The target is a response regulator from Alphaproteobacteria.

Target sequence: MRVLIVEDEIMVAMLVEDLLTDLGCDVTGPAVSAETAVEAARSELVDFALLDVNLDGGTSFAAADVLRERGVPFAFVTGYGDQGVRPDLRDAPILSKPVDPRQLARTIAAAR

Starting antibody Fv (heavy chain H: and light chain L:, each numbered sequentially): VH: QVQLVQSGAEVKKPGSSVKVSCKASGYTSIYYLISWVRQAPGQGLEYLGIITSLGRRTNYNEKFKGRVTITADKSTSTAYMELSSLRSEDTAVYYCARIEVEYGPGGGYSFVWGQGTMVTVSS VL: DVVMTQSPLSLPVTLGQPASISCRSSQSLLSSDGNIDLYWFQQRPGQSPRRLIYKVSNRSSGVPDRFSGSGSGTDFTLKISRVEAEDVGVYYCMQILSKPLTFGQGTKLEIK

A model of the two together, with the target as the first chain:
Amino acid sequence: MRVLIVEDEIMVAMLVEDLLTDLGCDVTGPAVSAETAVEAARSELVDFALLDVNLDGGTSFAAADVLRERGVPFAFVTGYGDQGVRPDLRDAPILSKPVDPRQLARTIAAAR
Amino acid sequence: QVQLVQSGAEVKKPGSSVKVSCKASGYTSIYYLISWVRQAPGQGLEYLGIITSLGRRTNYNEKFKGRVTITADKSTSTAYMELSSLRSEDTAVYYCARIEVEYGPGGGYSFVWGQGTMVTVSS
Amino acid sequence: DVVMTQSPLSLPVTLGQPASISCRSSQSLLSSDGNIDLYWFQQRPGQSPRRLIYKVSNRSSGVPDRFSGSGSGTDFTLKISRVEAEDVGVYYCMQILSKPLTFGQGTKLEIK
């Protein structure tokens, strides 16, 4: 399973990549800004995306819109609960920061 | 509960290498980071680099690029830091620190430090 | 690199009197998720550092309530309401938001 990571905090990205690789995923990214997240969402050949809500230069919502148009499933990672997620995107899974390894594993398993 | 035990003090010649070990004992999770930090005599703390517990991702302080190598051995719960091309200004106490995500209210990162390893570089 | 600047670097204090240590970062430490990854460490003479305060104001387990942290953005303060003999040591602020991890220069607290 190829997974795009969108995350601007490098230490969080390092831990999440390690966890996803342990789950048998191939990791792409991280994309670290709102602009590069949209570019990656448009161009990368991935099966799933894990999106931090807040990024340098904005949010990941534009990237989520691109992924939805492409039929690529995604989940959000947030420190603000679902209130920080645009209402029409709240049907996607929402994981709290700091990322719980068990919750991530369940999210990945559900996407397979 | 988690303790980090580092290898013993070393005396080295300029131009040589040193490899310091950092072994975790007690109960440990497998999802953490090990950071290496040094402290020259009478000086402050200086970051060298960091590795994920599975050893797949590293980050190094650019000041030490090319001289520092950090590795991890999951099977023995041991991390290593190797510093090459040693100079007298590399004389310092070298610490490992385990960084783990704390879950629940407040969150943050926990830090558990090893006892330190004195490395003396003298001609 | 994020530069962390502490003041003062040397802090002689009379027993029972308050102490205050300032830490300033060259960039905001507010993450996109609203976390402020500013930590305080205490290093007693001849010992390894230990985490004293995490995320600006949260005391680690076993840290007396005479220690408090405050601040936001780029300006942070560690206060000791009544200094005791066991408080002698060097205090460091540290940021964990971005790589490389950076420490302040340290503040040496001594009893005069």

All structures and outcomes below were predicted by computer, and none was confirmed by experiment.

## Mutant 1: H:109, L:37 and L:97

H:Tyr109Trp/L:Asp37Leu/L:Leu97Gly raised the predicted affinity and replaced the starting design as the reference. In CDR-H3, H:Tyr109 had reached only the target's Met11, whereas the larger tryptophan covered Met11, Val12 and Leu15 (residues without a prefix are the target's). L:Leu37 removed a negative charge beside Glu9, while L:Gly97 gave up a contact with that glutamate. Better hydrophobic coverage and less repulsion are both plausible causes, but the replacements were not separated.

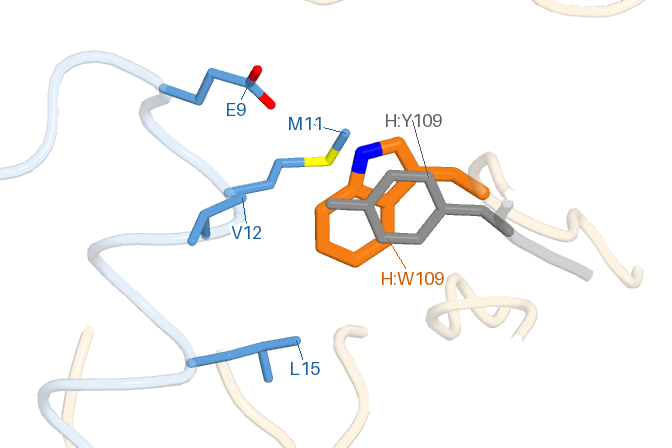
H:Tyr109Trp is shown with the old side chain in gray, the new one in orange, and target residues Glu9, Met11, Val12 and Leu15 in blue. Throughout, dashed lines are the polar contacts of just the one model drawn; the discussion ignores those that don't recur across predictions.

## Mutant 2: H:50 and H:57

H:Ile50Tyr/H:Arg57Gly was strongly disfavored by the calculation. H:Ile50 had rested against Met11 and Met14, and tyrosine kept only Met14. Glycine at H:57 abolished the salt bridge to Glu17. The lost ion pair, a poorly fitting ring or both could account for the drop.

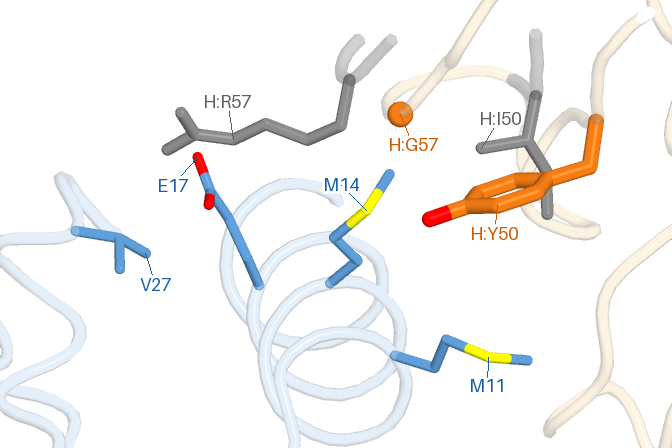
H:Ile50Tyr/H:Arg57Gly is shown with target residues Met11, Met14, Glu17 and Val27.

## Mutant 3: H:54 and H:55

With H:Leu54Ile/H:Gly55Leu, the modelled interaction got weaker. Isoleucine preserved the contacts of H:Leu54 with Asp18 and Asp22. H:Gly55 had only grazed Asp18, but the new leucine lay against Asp18 and Thr21, and neighboring H:Arg56 lost its packing on both. The added side chain may have displaced its neighbor.

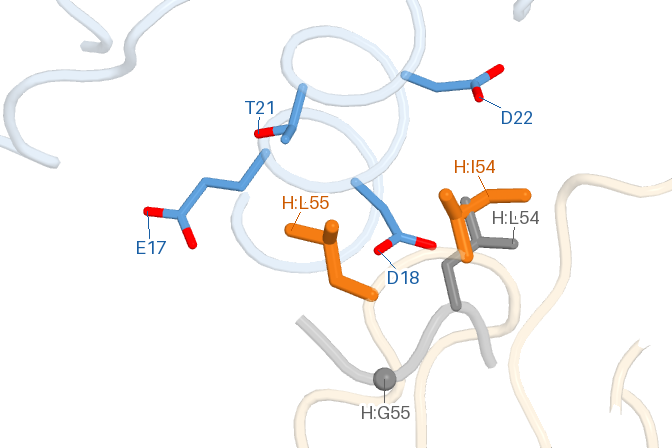
H:Leu54Ile/H:Gly55Leu is shown beside target residues Glu17, Asp18, Thr21 and Asp22.

## Mutant 4: H:55, H:109 and L:33

Predicted affinity fell sharply for H:Gly55His/H:Trp109Ile/L:Asp33Val. Isoleucine at H:109 retained Met11 but no longer reached Val12 or Leu15. Valine at L:33 removed a charge close to Glu9 and Asp52, at the price of the salt bridge to Lys97. H:His55 took over contacts with Asp18, Thr21 and Asp22 from H:Arg56. Any of these changes could have contributed.

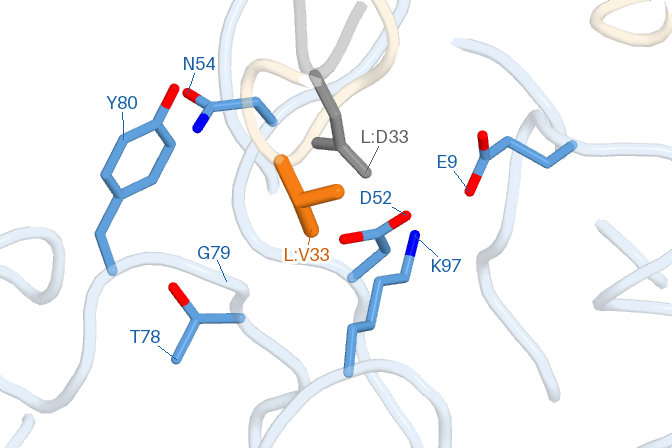
L:Asp33Val is shown among target residues including Glu9, Asp52, Asn54, Tyr80 and Lys97.

## Mutant 5: L:56 and L:99

L:Val56Ala/L:Lys99Phe was predicted to bind more tightly and became the reference. L:Lys99 in CDR-L3 had contacted Ile10 alone, while phenylalanine spanned Ile10 and Met14, a nonpolar surface suited to a ring. Neither residue at L:56 made a lasting target contact, so the phenylalanine seems the likelier contributor, although it was not tested alone. CDR-L1 also gained hydrogen bonds to the target loop from Asn54 to Asp56.

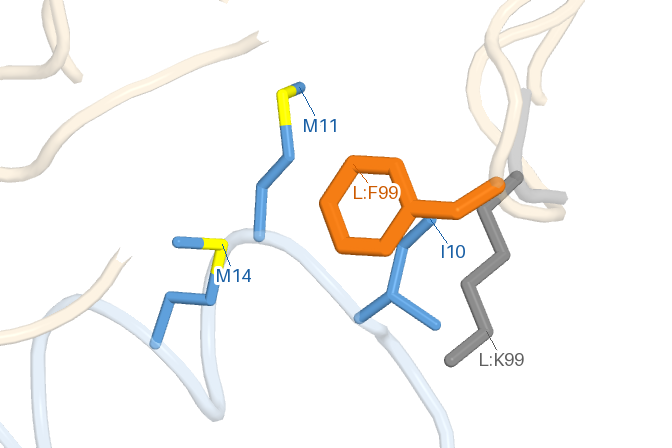
L:Lys99Phe is shown with target residues Ile10, Met11 and Met14.

## Mutant 6: H:52

H:Thr52Ser left the predicted affinity about the same and was not kept. Serine maintained the hydrogen bond to Asp18 but, lacking threonine's methyl group, lost the packing against Met14 and Asp18. This suggests that the hydroxyl mattered more than the methyl.

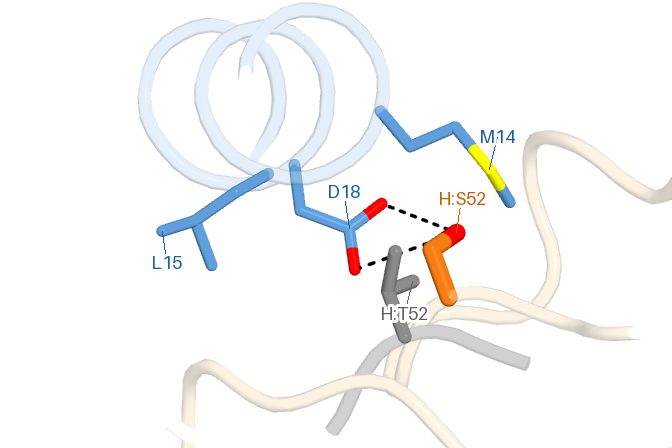
H:Thr52Ser is shown near target residues Met14, Leu15 and Asp18.

## Mutant 7: H:54

The calculation was essentially indifferent to H:Leu54Arg, so leucine stayed. Arginine exchanged packing against Asp22 for a salt bridge and kept the backbone hydrogen bond to Asp18. An ion pair often gains little once the cost of stripping water from its charges is paid, which may have applied here.

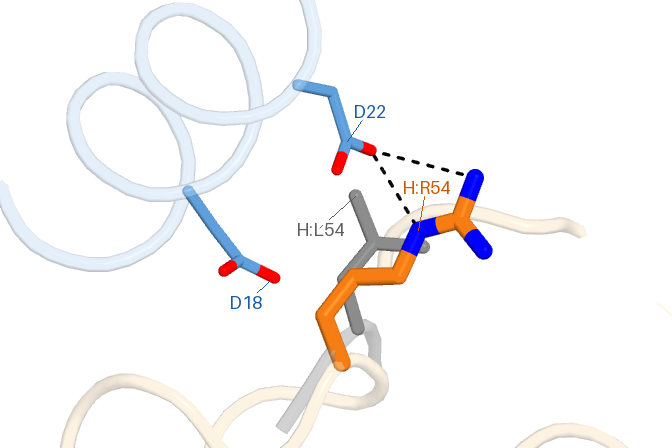
H:Leu54Arg is shown with target residues Asp18 and Asp22.

## Mutant 8: H:50 and H:109

H:Ile50Phe/H:Trp109Gly was predicted to bind far more weakly. Phenylalanine contacted Met14 as isoleucine had, but glycine lost the tryptophan's whole footprint on Met11, Val12 and Leu15. Elsewhere in CDR-H3, H:Val101 came away from Pro98. Uncovering the hydrophobic patch is the simplest explanation, though the ring at H:50 may have added to the cost.

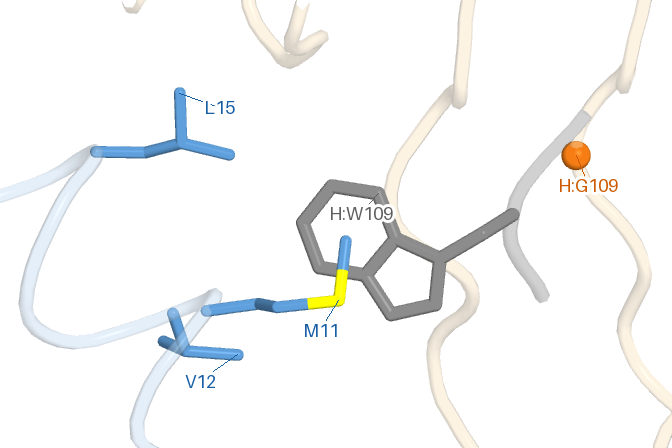
H:Trp109Gly is shown with target residues Met11, Val12 and Leu15.

## Mutant 9: H:52, L:35 and L:99

The calculation disfavored H:Thr52Asp/L:Asn35Asp/L:Phe99Tyr. H:Thr52 had hydrogen-bonded to Asp18 and L:Asn35 to Glu9, and each bond gave way to a pair of neighboring negative charges. Tyrosine at L:99 kept Ile10 but lost Met14. Repulsion from the target's acids was probably the main problem.

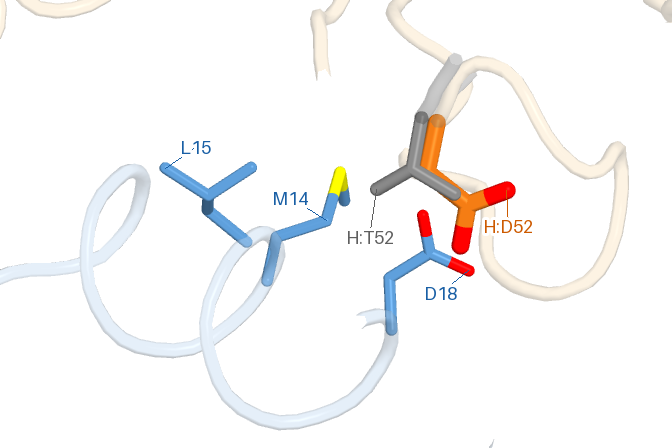
H:Thr52Asp is shown beside target residues Met14, Leu15 and Asp18.

## Mutant 10: H:54 and L:99

H:Leu54Lys/L:Phe99Asp made little difference to the modelled interaction, and the reference stood. Lysine formed a salt bridge to Asp22 but lost leucine's contacts with Asp18. Aspartate at L:99 still touched Ile10, though no longer Met14. Either the changes offset each other, or the phenylalanine mattered less than mutant 5 suggested.

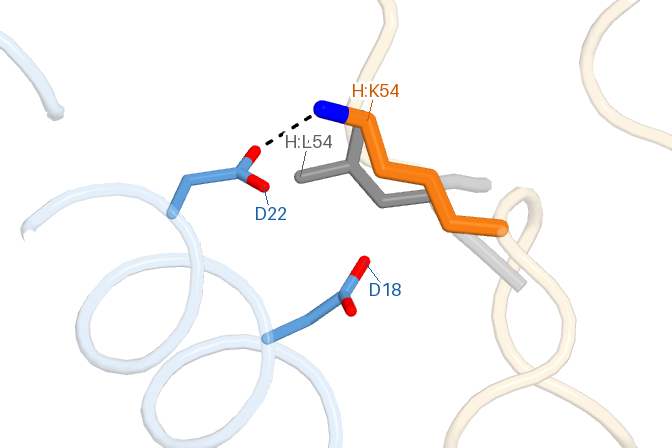
H:Leu54Lys is shown with target residues Asp18 and Asp22.

## Mutant 11: H:33, H:56 and L:96

H:Leu33Phe/H:Arg56Gln/L:Ile96Pro was neither favored nor disfavored, and was not carried forward. Phenylalanine met Met11, Met14 and Leu15, just as leucine had. Glutamine lost arginine's salt bridge to Asp22 but lay against Asp18 as well as Thr21. Proline loosened the contact of L:96 with Met11, which L:Phe99 now reached, perhaps in compensation.

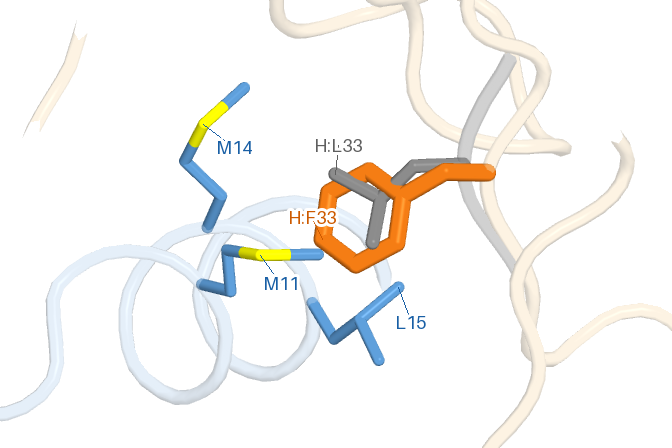
H:Leu33Phe is shown with target residues Met11, Met14 and Leu15.

## Mutant 12: H:56

With H:Arg56Asn, the modelled interaction got stronger, making this mutant the reference. Asparagine gave up the salt bridge to Asp22, kept the Thr21 contact, and added hydrogen bonds to both the side chain and the backbone of Asp18. Framework residue H:Lys74 now paired with Asp22. The short amide apparently suited close hydrogen bonding to this helix better than the long arginine did.

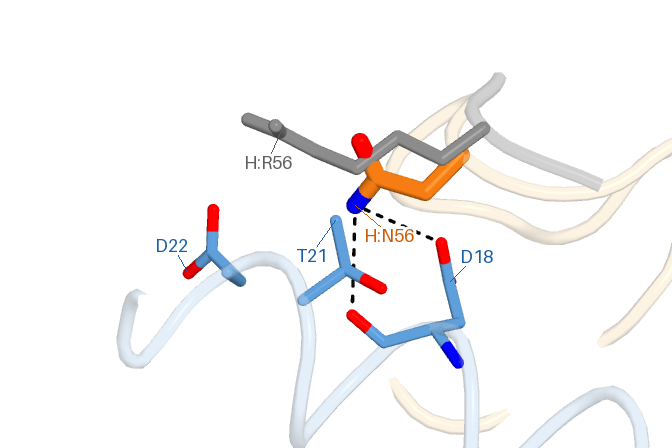
H:Arg56Asn is shown beside target residues Asp18, Thr21 and Asp22.

## Mutant 13: L:99

Predicted affinity held roughly steady with L:Phe99Tyr alone, and phenylalanine was retained. Both rings lay across Ile10 and Met14, with no new bond from the hydroxyl. This supports attributing the loss in mutant 9 to its aspartates.

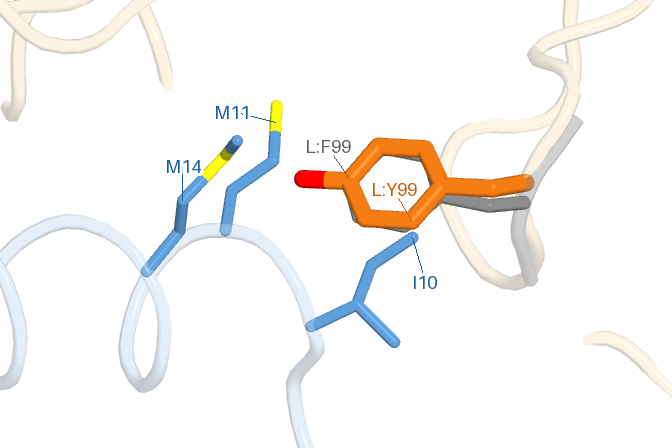
L:Phe99Tyr is shown with target residues Ile10, Met11 and Met14.

## Mutant 14: H:50 and L:37

H:Ile50Thr/L:Leu37His was predicted to bind about as tightly as the reference and was not adopted. Threonine, β-branched like isoleucine, preserved the Met14 contact. Histidine engaged Glu9 more fully than leucine had, but L:Ser31 lost its hydrogen bond to that residue, possibly cancelling any gain.

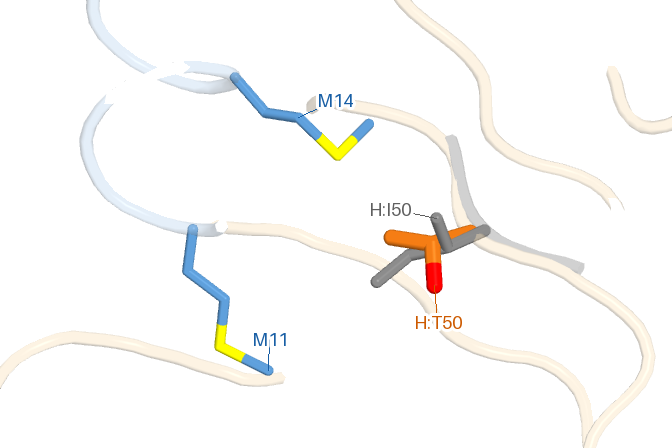
H:Ile50Thr is shown near target residues Met11 and Met14.

## Mutant 15: H:32, H:99 and L:32

H:Tyr32Glu/H:Ile99Leu/L:Ser32Glu lowered the predicted affinity. H:32 still only brushed Leu15, and H:99 still contacted Met11. The clearest change was at L:32, where serine had hydrogen-bonded to Asp8 and to the backbone of Asn54 and Leu55. Glutamate lost those bonds and brought its charge close to Asp56, making it the likeliest cause.

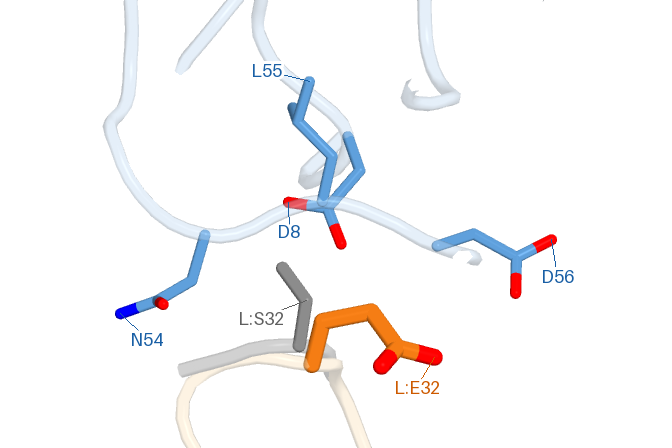
L:Ser32Glu is shown among target residues Asp8, Asn54, Leu55 and Asp56.

## Mutant 16: H:54, H:55 and L:97

H:Leu54Lys/H:Gly55Asn/L:Gly97Leu weakened the modelled interaction. H:Asn55 added hydrogen bonds to Asp18, but lysine lost the packing of H:Leu54 against Asp18, Leu19 and Asp22. H:Tyr31, H:Leu33 and H:Thr52 all came away from Leu15, while L:97 remained marginal at Ile10. Replacing glycine may have reshaped CDR-H2, trading nonpolar contact for polar bonds.

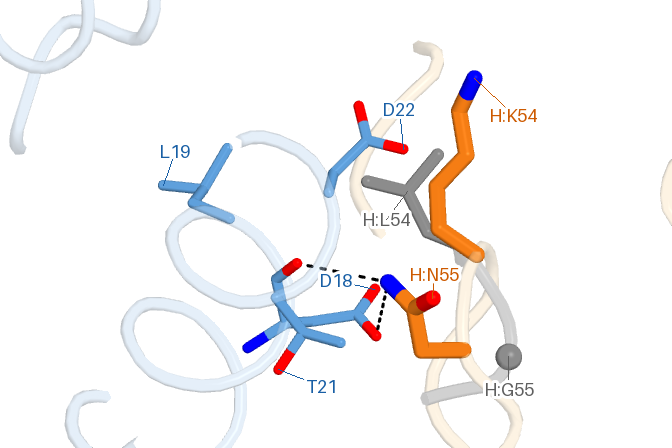
H:Leu54Lys/H:Gly55Asn is shown with target residues Asp18, Leu19, Thr21 and Asp22.

## Mutant 17: L:98

L:Ser98Ile had no appreciable effect on predicted affinity, and serine stayed. Both side chains merely skimmed Ile10, so the extra hydrophobic bulk apparently had little to cover.

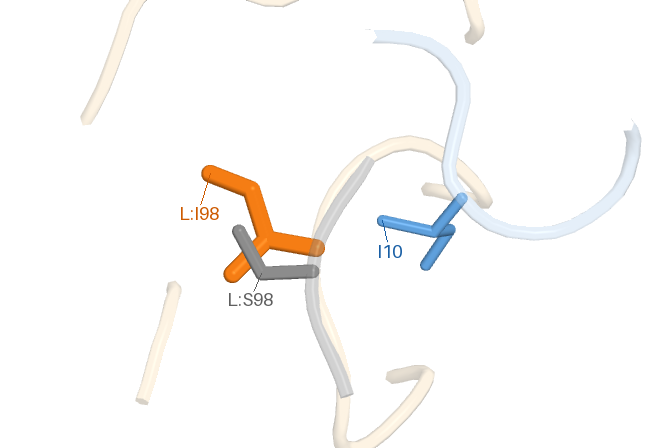
L:Ser98Ile is shown near target residue Ile10.

## The best design and what the predictions favor

Mutant 12 ranked highest. It carried H:Arg56Asn/H:Tyr109Trp and L:Asp37Leu/L:Val56Ala/L:Leu97Gly/L:Lys99Phe, had a confidently modelled interface, and was predicted to bind far more tightly than the start.

Its sequence: VH: QVQLVQSGAEVKKPGSSVKVSCKASGYTSIYYLISWVRQAPGQGLEYLGIITSLGNRTNYNEKFKGRVTITADKSTSTAYMELSSLRSEDTAVYYCARIEVEYGPGGGWSFVWGQGTMVTVSS VL: DVVMTQSPLSLPVTLGQPASISCRSSQSLLSSDGNILLYWFQQRPGQSPRRLIYKASNRSSGVPDRFSGSGSGTDFTLKISRVEAEDVGVYYCMQIGSFPLTFGQGTKLEIK

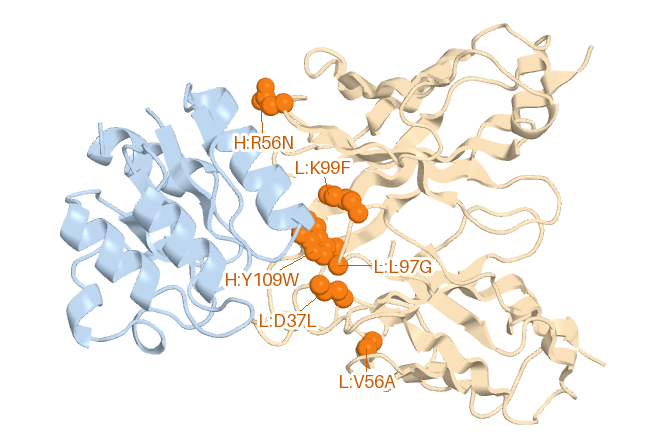
The whole complex is shown with the target in pale blue, the binder in pale orange, and side chains that differ from the start as orange spheres.

The predictions favored broad nonpolar coverage of the helix face formed by Ile10, Met11, Val12, Met14 and Leu15. Tryptophan at H:109 covered more of it than any smaller residue tried there, supported by H:Leu33, H:Ile99 and a compact side chain at H:50. A ring at L:99 extended the coverage but appeared less essential.

Around that patch, the calculation favored hydrogen-bond donors and positive charges facing the target's acids: a hydroxyl at H:52 and asparagine at H:56 for Asp18, H:Arg57 for Glu17, L:Ser32 for Asp8, and L:Ser31 and L:Asn35 for Glu9. L:Asp33 was retained despite nearby acids and had a partner in Lys97.

The disfavored mutants put acids at H:52, L:32 or L:35, shrank H:109, placed rings at H:50, replaced H:Gly55, or removed the salt bridges to Glu17 or Lys97. Each of these changes came with others, so their individual costs remain uncertain, but they are the ones the predictions suggest avoiding.